Designing a nanobody against stage 0 sporulation protein F

The target is stage 0 sporulation protein F, a response regulator from Bacillaceae: MVILVVDDEIGIRLLLEDILSHEGFTVITAENGKEALKQIEIHSIDLMMLDYKLPIIDGIEVVQHLHKNNCGIPVILMSGLIETASEKTENFPQVKSLLEKPFDIQKVVQLVKDILAKSS

The starting nanobody, numbered sequentially along its chain: QVQLQESGGGLVQAGGSLRLSCAASGTSFIILVSGWYRQAPGKERELVAGIGIFGGTKYADSVKGRFTISRDNAKNTVYLQMNSLKPEDTAVYYCAVMAQLLSGETAYYDYWGQGTQVTVSS

Here is the predicted structure of the unmutated complex.
Amino acid sequence: MVILVVDDEIGIRLLLEDILSHEGFTVITAENGKEALKQIEIHSIDLMMLDYKLPIIDGIEVVQHLHKNNCGIPVILMSGLIETASEKTENFPQVKSLLEKPFDIQKVVQLVKDILAKSS
Amino acid sequence: QVQLQESGGGLVQAGGSLRLSCAASGTSFIILVSGWYRQAPGKERELVAGIGIFGGTKYADSVKGRFTISRDNAKNTVYLQMNSLKPEDTAVYYCAVMAQLLSGETAYYDYWGQGTQVTVSS
């Protein structure tokens, strides 16, 4: 199972990569939306953890790209402004959950497992 | 609350070695990620090395093979062993951690040290 983590904060990418790799997932990272879209083309991604606020191409633009291209990759959208992110993405079925920052690390692992279990 | 104290900086000749230490103190916390960052004059702060709670590491390309990050969980201390130092490694080096406080909320928080100067002379 391959998880793409997209966040411009190095600490968040390392935290999520370390935790999820420990759980047995393969983790790929991207620091902006443009890099994320490249990784989606190169790799078979099973789940994307996507920061709402990103440089270059932001998180909602990534979700819009998935929708436009009929890409069914499930997305966990991460945001410090959960209500705004919810409003901007409520019409995109790719967004399976919203995760408020800062988040509970134990809940993140369970959320990922729950979403991946439903997709298989 | 978590407080960070860096040590081990200084002046060293090119080709030399230094070992930086960052000790974390405070009440009831778990360190999730530790990292060393550096900022040279006129440049933006950049990650040098990071280490996660389960031992996963990342290094900047410019330091791979020369620098090693490690940690001693019993001392809540993270180390940066810097070998084969070059003048371009001259910077203020900052320790940073992401920590989860064991009392109250289970979210993570970022803490930063005040920095230690590393100067590499040619």
């Amino acid at each position: 199972m391959v998880i793409l983590v997209v966040d411009d904060e190095i600490g968040i990418r390392l935290l999520l990569e370390d935790i999820l790799s420990h759980e047995g997932f393969t983790v790929i990272t991207a620091e902006n939306g443009k890099e994320a879209l490249k990784q989606i083309e190169i790799h078979s991604i099973d789940l994307m953890m996507l920061d709402y606020k990103l440089p270059i191409i932001d998180g909602i633009e990534v979700v819009q790209h998935l929708h436009k291209n009929n890409c069914g990759i499930p997305v966990i959208l991460m945001s410090g402004l959960i209500e705004t992110a919810s409003e901007k993405t409520e019409n995109f079925p790719q967004v399976k959950s919203l995760l408020e920052k800062p988040f509970d690390i134990q809940k993140v692992v369970q959320l990922v497992k729950d979403i991946l279990a439903k997709s298989s | 609350q978590v407080q960070l104290q860096e040590s081990g900086g200084g002046l060293v000749q090119a080709g030399g070695s230094l070992r930086l230490s960052c000790a974390a103190s405070g009440t009831s916390f778990i360190i999730l990620v530790s990292g060393w960052y550096r900022q040279a004059p006129g440049k933006e702060r950049e990650l040098v090395a990071g280490i996660g709670i389960f031992g996963g590491t990342k290094y900047a390309d410019s330091v791979k093979g020369r620098f090693t990050i490690s940690r001693d969980n019993a001392k809540n201390t993270v180390y940066l062993q810097m070998n084969s130092l070059k003048p371009e490694d001259t910077a203020v080096y900052y320790c940073a951690v992401m920590a989860q406080l064991l009392s109250g909320e289970t979210a993570y928080y970022d803490y930063w040290g005040q920095g230690t100067q590393v100067t590499v002379s040619s």

All structures here are computer models, and every binding outcome is predicted from them rather than measured.

Problem: The first round introduces S34A/F54H/T106P/A107G. In the binder, Ser34 has no steady contact, Phe54 lies against target Asp18, Ile19 and His22, Thr106 hydrogen-bonds to target Asp104, and Ala107 touches target Pro102. Does predicted binding go down?

Solution: No, it goes up, and this becomes the parent sequence. His54 keeps the same partners, Pro106 rests on Asp104 without the hydrogen bond, Gly107 only grazes the target, and Ala34 stays clear. Histidine may suit the acidic Asp18, but no single mutation can claim the credit.

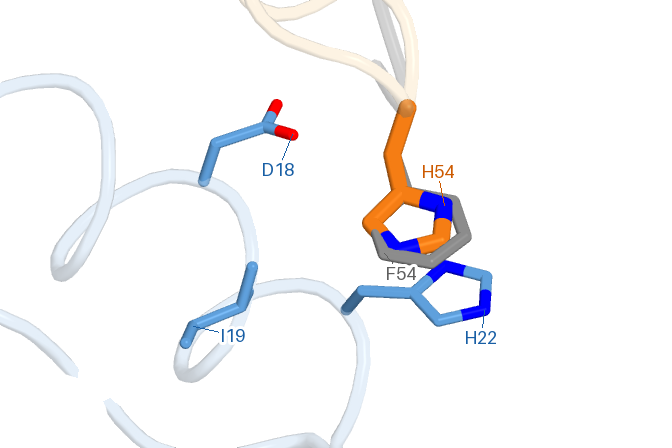
F54H beside target Asp18, Ile19 and His22, with the old side chain gray, the new one orange and target residues blue. In every panel, a dashed line is a polar contact in that particular model; the description keeps to bonds found in a majority of the models.

Problem: Binder Tyr108, in CDR3, covers target Ile12, Pro102 and Phe103. If we introduce Y108A, does predicted binding drop?

Solution: Yes, it drops. Ala108 makes a backbone-to-backbone hydrogen bond with Phe103 but loses the packing, and binder His54 lets go of target Ile19. A methyl group is probably too small for this hydrophobic patch.

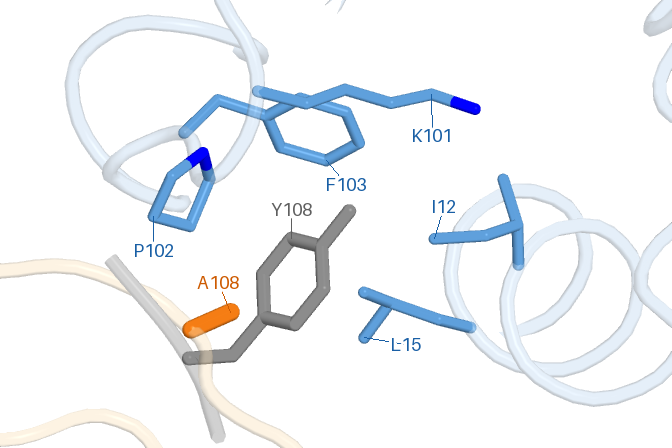
Y108A with target Ile12, Pro102 and Phe103.

Problem: Binder Leu32 touches target Leu15 and Ile105, Gly50 and Gly52 skim target Leu14, and His54 sits against target Asp18, Ile19 and His22. What is the predicted outcome of L32W/G50W/G52I/H54S?

Solution: A large reduction. The bigger side chains add contacts, Trp32 reaching target Gln106 and Trp50 target Ile10, while Ser54 offers only a hydrogen bond to Asp18. Binder Ile53 and Gly56 lose their backbone hydrogen bonds to Asp18. Bulk in place of the glycines may displace CDR2, though the mutations cannot be judged separately.

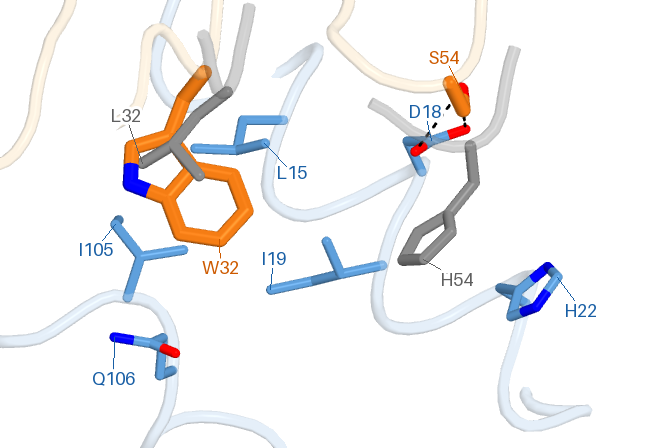
H54S and L32W with target Leu15, Asp18, Ile19, His22 and Ile105.

Problem: Binder Gly55, in CDR2, only brushes target Asp18. Is G55L tolerated without loss of predicted affinity?

Solution: Yes, with affinity essentially unchanged, so the parent sequence stays. Leu55 is just as marginal a neighbor of Asp18, which suggests that its side chain has little to hold.

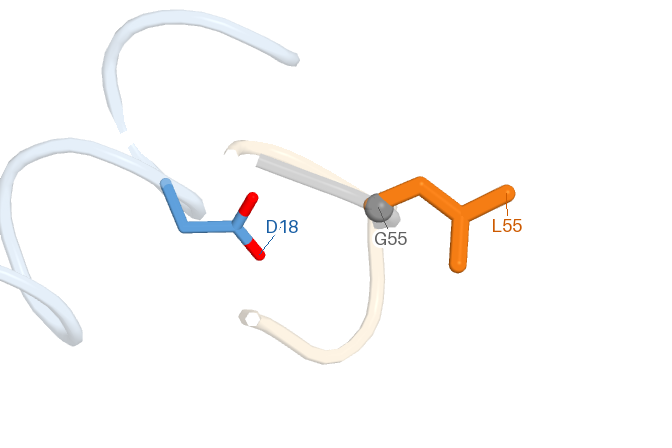
G55L near target Asp18.

Problem: Binder Leu101, in CDR3, has no lasting contact with the target. Is L101F predicted to help or harm binding?

Solution: Neither, really. Phe101 also stays off the target, presumably leaving its ring nothing to bury itself against. Binder Asp110 comes near the like-charged target Glu9, at no evident cost.

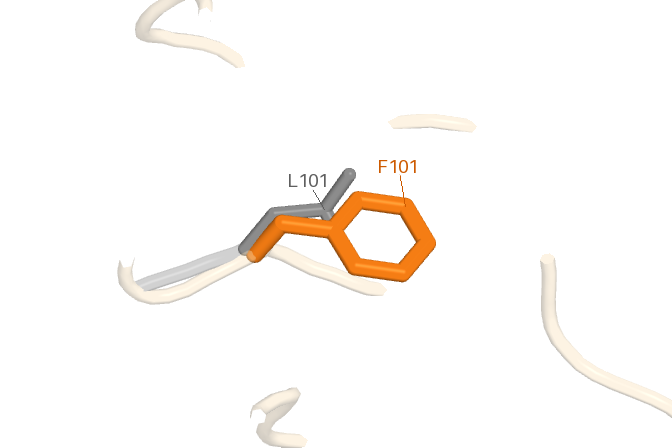
L101F, with no target residue close enough to draw.

Problem: Binder Leu32 and Val33 together cover target Leu14, Leu15 and Ile105, while Gly52 and Gly55 lie at the edge of target Asp18. After L32V/V33T/G52W/G55F, does predicted binding fall?

Solution: Yes, sharply. The model finds no reliable placement for the binder, so new contacts cannot be read. Weaker hydrophobic packing in CDR1 and crowding in CDR2 are both plausible causes.

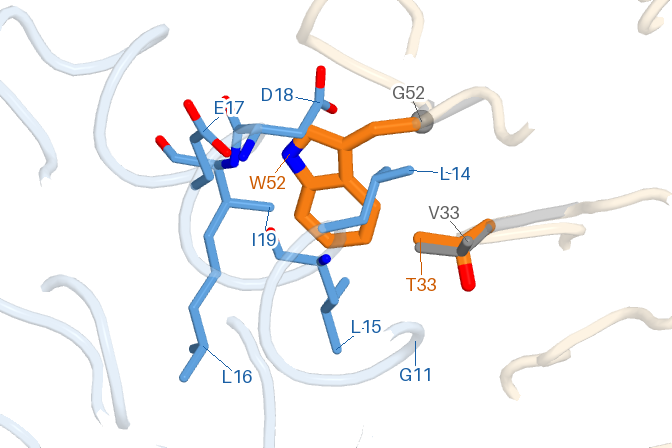
V33T and G52W, laid onto the earlier design's pose, with target Leu14, Leu15 and Asp18.

Problem: Binder Ile53 and Gly56 bond to target Asp18 through their backbones, Pro106 rests on target Asp104, and Tyr108 covers target Ile12, Pro102 and Phe103. If we make I53L/G56E/P106Y/Y108F, does predicted binding go down?

Solution: No, it holds steady, and we keep the parent sequence. Leu53 and Glu56 retain the backbone bonds. Tyr106 lies on Pro102 and Phe103, hydrogen-bonding to the latter's backbone, and Phe108 meets Ile12, Phe103 and target Leu15. The essentials seem preserved, although gains and losses could be cancelling.

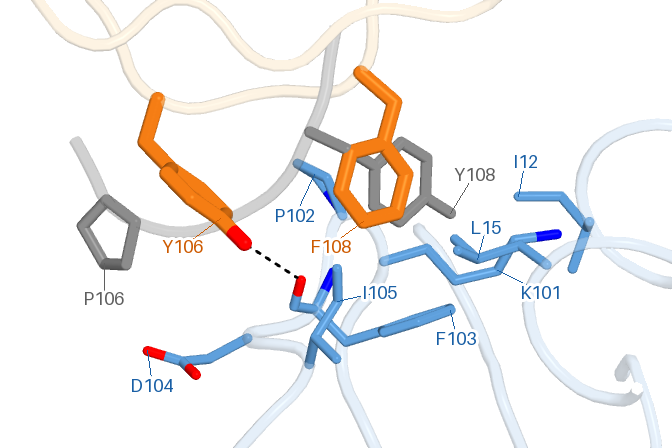
Y108F and P106Y with target Ile12, Leu15, Pro102, Phe103 and Asp104.

Problem: Binder Gly52 and Ile53 adjoin target Asp18, Met98 nestles against target Gly11, Ile12 and Leu15, and Tyr108 covers the patch around target Phe103. What outcome is predicted for G52F/I53V/M98E/Y108F?

Solution: A large reduction, with no dependable model of how the two proteins meet. Glu98 would put a charge on a nonpolar surface, and Phe52 may crowd CDR2, but neither is tested alone.

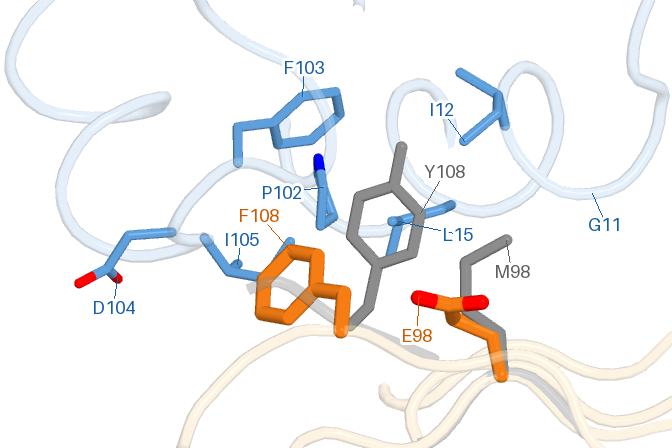
Y108F and M98E, laid onto the earlier design's pose, with target Gly11, Ile12, Leu15 and Phe103.

Problem: Binder Gly56 gives a backbone hydrogen bond to target Asp18. Can it take G56A without losing predicted affinity?

Solution: Yes, and affinity even improves, making this the new parent sequence. Ala56 keeps the bond and also presses against Asp18. The backbone of binder Gly55 now bonds to Asp18 too, and binder Tyr108 reaches target Leu15. Alanine is less flexible than glycine and may steady the loop around the carboxylate.

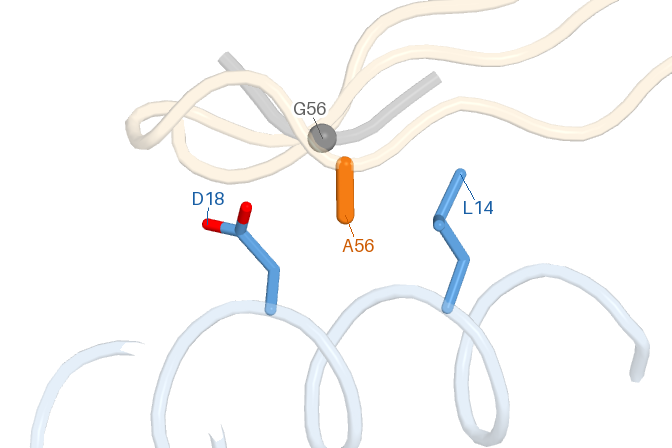
G56A with target Leu14 and Asp18.

Problem: Binder Gly55 now hydrogen-bonds to target Asp18 through its backbone. Plainly, does G55K help or harm predicted binding?

Solution: Neither, so it is not kept. Lys55 makes the same backbone bond and no salt bridge. As with leucine, the side chain here seems to matter little.

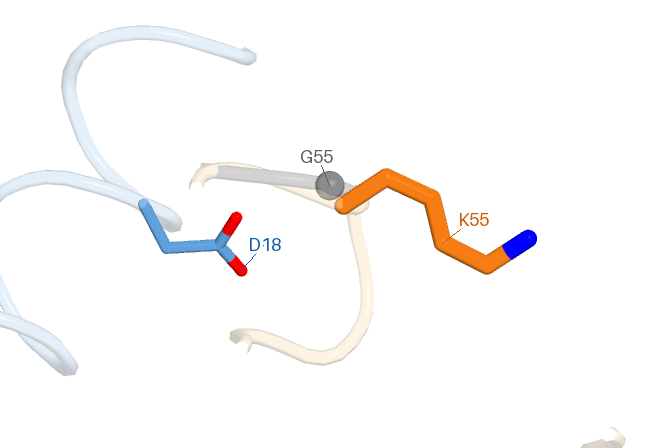
G55K near target Asp18.

Problem: Binder Pro106 leans on target Asp104. After P106K, does predicted binding decline?

Solution: No, it stays level, and proline remains. Lys106 leans on Asp104 in turn without forming a salt bridge. Opposite charges evidently need more than proximity to pay off.

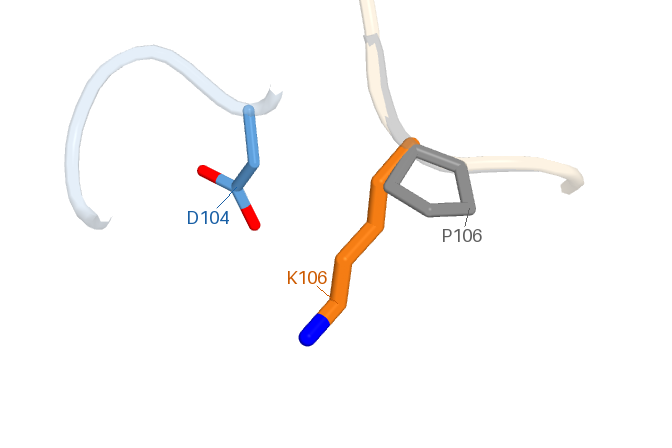
P106K beside target Asp104.

Problem: Binder Tyr108 now spans target Ile12, Leu15, Pro102 and Phe103. If we try Y108L, does predicted binding drop?

Solution: Yes, it does. Leu108 holds only Leu15, and binder Pro106 comes away from target Asp104. Since alanine also falls short, while phenylalanine appears in a neutral combination, the patch probably needs a broad aromatic ring.

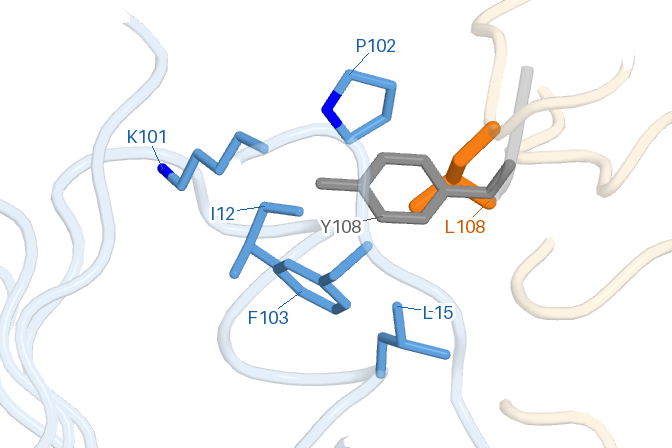
Y108L with target Ile12, Leu15, Pro102 and Phe103.

Problem: Binder Thr57, in CDR2, scarcely reaches target Leu14. What does T57K do to predicted binding?

Solution: It brings no meaningful shift, and the parent sequence stands. Lys57 is equally peripheral, so its charge likely faces solvent.

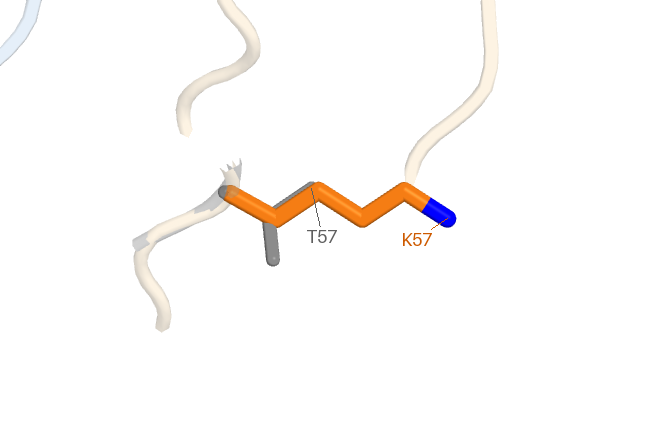
T57K, with no target residue near enough to be shown.

Problem: Binder Val33, in CDR1, fits against target Leu14 and Leu15. Is V33H tolerated without loss of predicted affinity?

Solution: No, a great deal is lost. His33 touches only Leu14. In the binder, Gly55 loses its bond to target Asp18, Tyr108 leaves Leu15, and Lys58 shifts from target Ile10 to Leu14. A larger, polar ring probably fits poorly against the leucines and unsettles the surrounding loops.

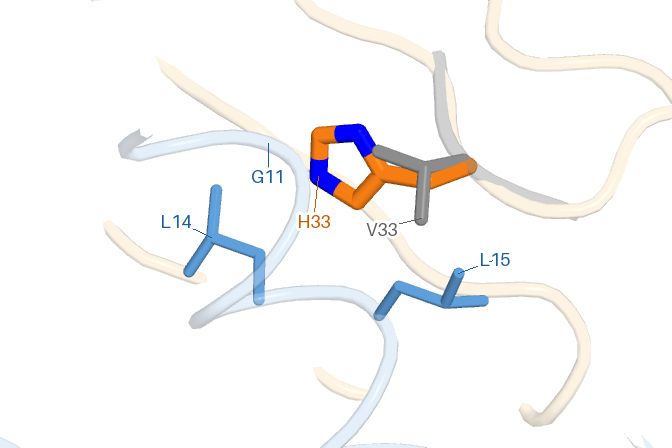
V33H with target Gly11, Leu14 and Leu15.

Problem: Binder His54 lies against target Asp18 and His22, and in this parent sequence both its backbone and its side chain hydrogen-bond to Asp18. Is H54R expected to help or harm binding?

Solution: It harms, and badly. Arg54 keeps the backbone bond and the packing but loses the side-chain bond and forms no salt bridge, while binder Tyr108 slips off target Leu15. A compact ring, histidine or the original phenylalanine, may fit better than a long charged chain, though the contacts explain the size of the loss only partly.

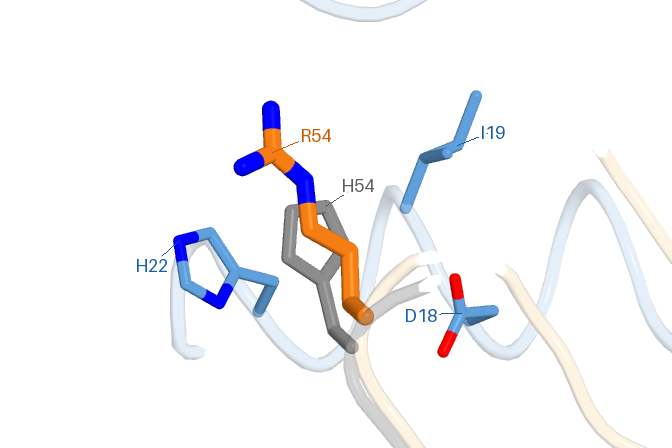
H54R with target Asp18, Ile19 and His22.

Problem: Binder Leu32, in CDR1, touches target Leu15 and Ile105. After L32Y, does predicted binding go down?

Solution: No, it rises, and the mutation is kept. Tyr32 has the same partners, but binder Gln100 now hydrogen-bonds to target Asp104 and the backbone of Ile105, and binder Tyr108 trades Leu15 for Ile105. The ring may help seat CDR3. Tryptophan here came with other mutations, so it cannot tell us whether larger rings also fit.

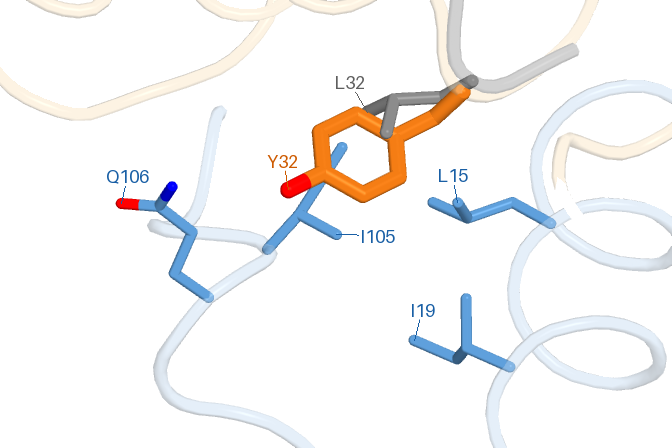
L32Y with target Leu15, Ile19, Ile105 and Gln106.

The best design overall carries L32Y/S34A/F54H/G56A/T106P/A107G, has a confidently modelled interface, and is predicted to bind far better than the start: QVQLQESGGGLVQAGGSLRLSCAASGTSFIIYVAGWYRQAPGKERELVAGIGIHGATKYADSVKGRFTISRDNAKNTVYLQMNSLKPEDTAVYYCAVMAQLLSGEPGYYDYWGQGTQVTVSS

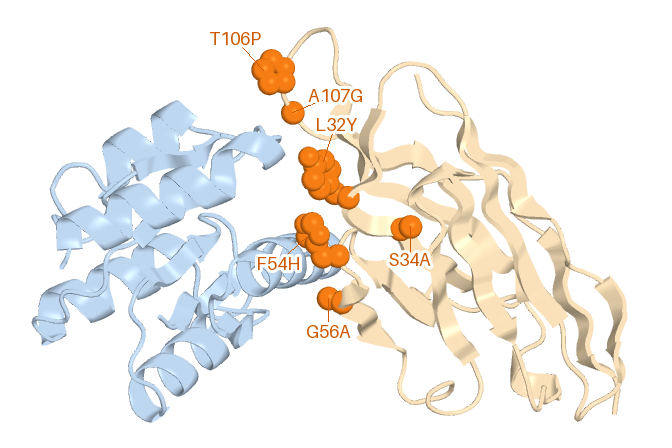
The whole final complex, with the target pale blue, the binder pale orange and side chains that differ from the start as orange spheres.

What, then, does this target want? The predictions favor nonpolar cover for its Ile12, Leu14, Leu15, Pro102, Phe103 and Ile105. In the binder, that means tyrosine at 32, a small hydrophobic residue such as valine at 33 and an aromatic ring at 108, with Met98 alongside and Leu47 and Lys58 against target Ile10.

They also favor a CDR2 whose backbone, from Ile53 to Ala56, cradles target Asp18, with histidine at 54 and alanine at 56. Binder Gln100 adds hydrogen bonds at target Asp104 and Ile105, while binder positions 55, 57, 101 and 106 accept the replacements tried and gain nothing clear from them singly.

The predictions argue against histidine at binder position 33, arginine at 54, a nonaromatic residue at 108, and positive charges added merely because an aspartate is near. Bulk at Gly52 and a charge at Met98 also deserve caution, although that evidence comes only from combined mutations.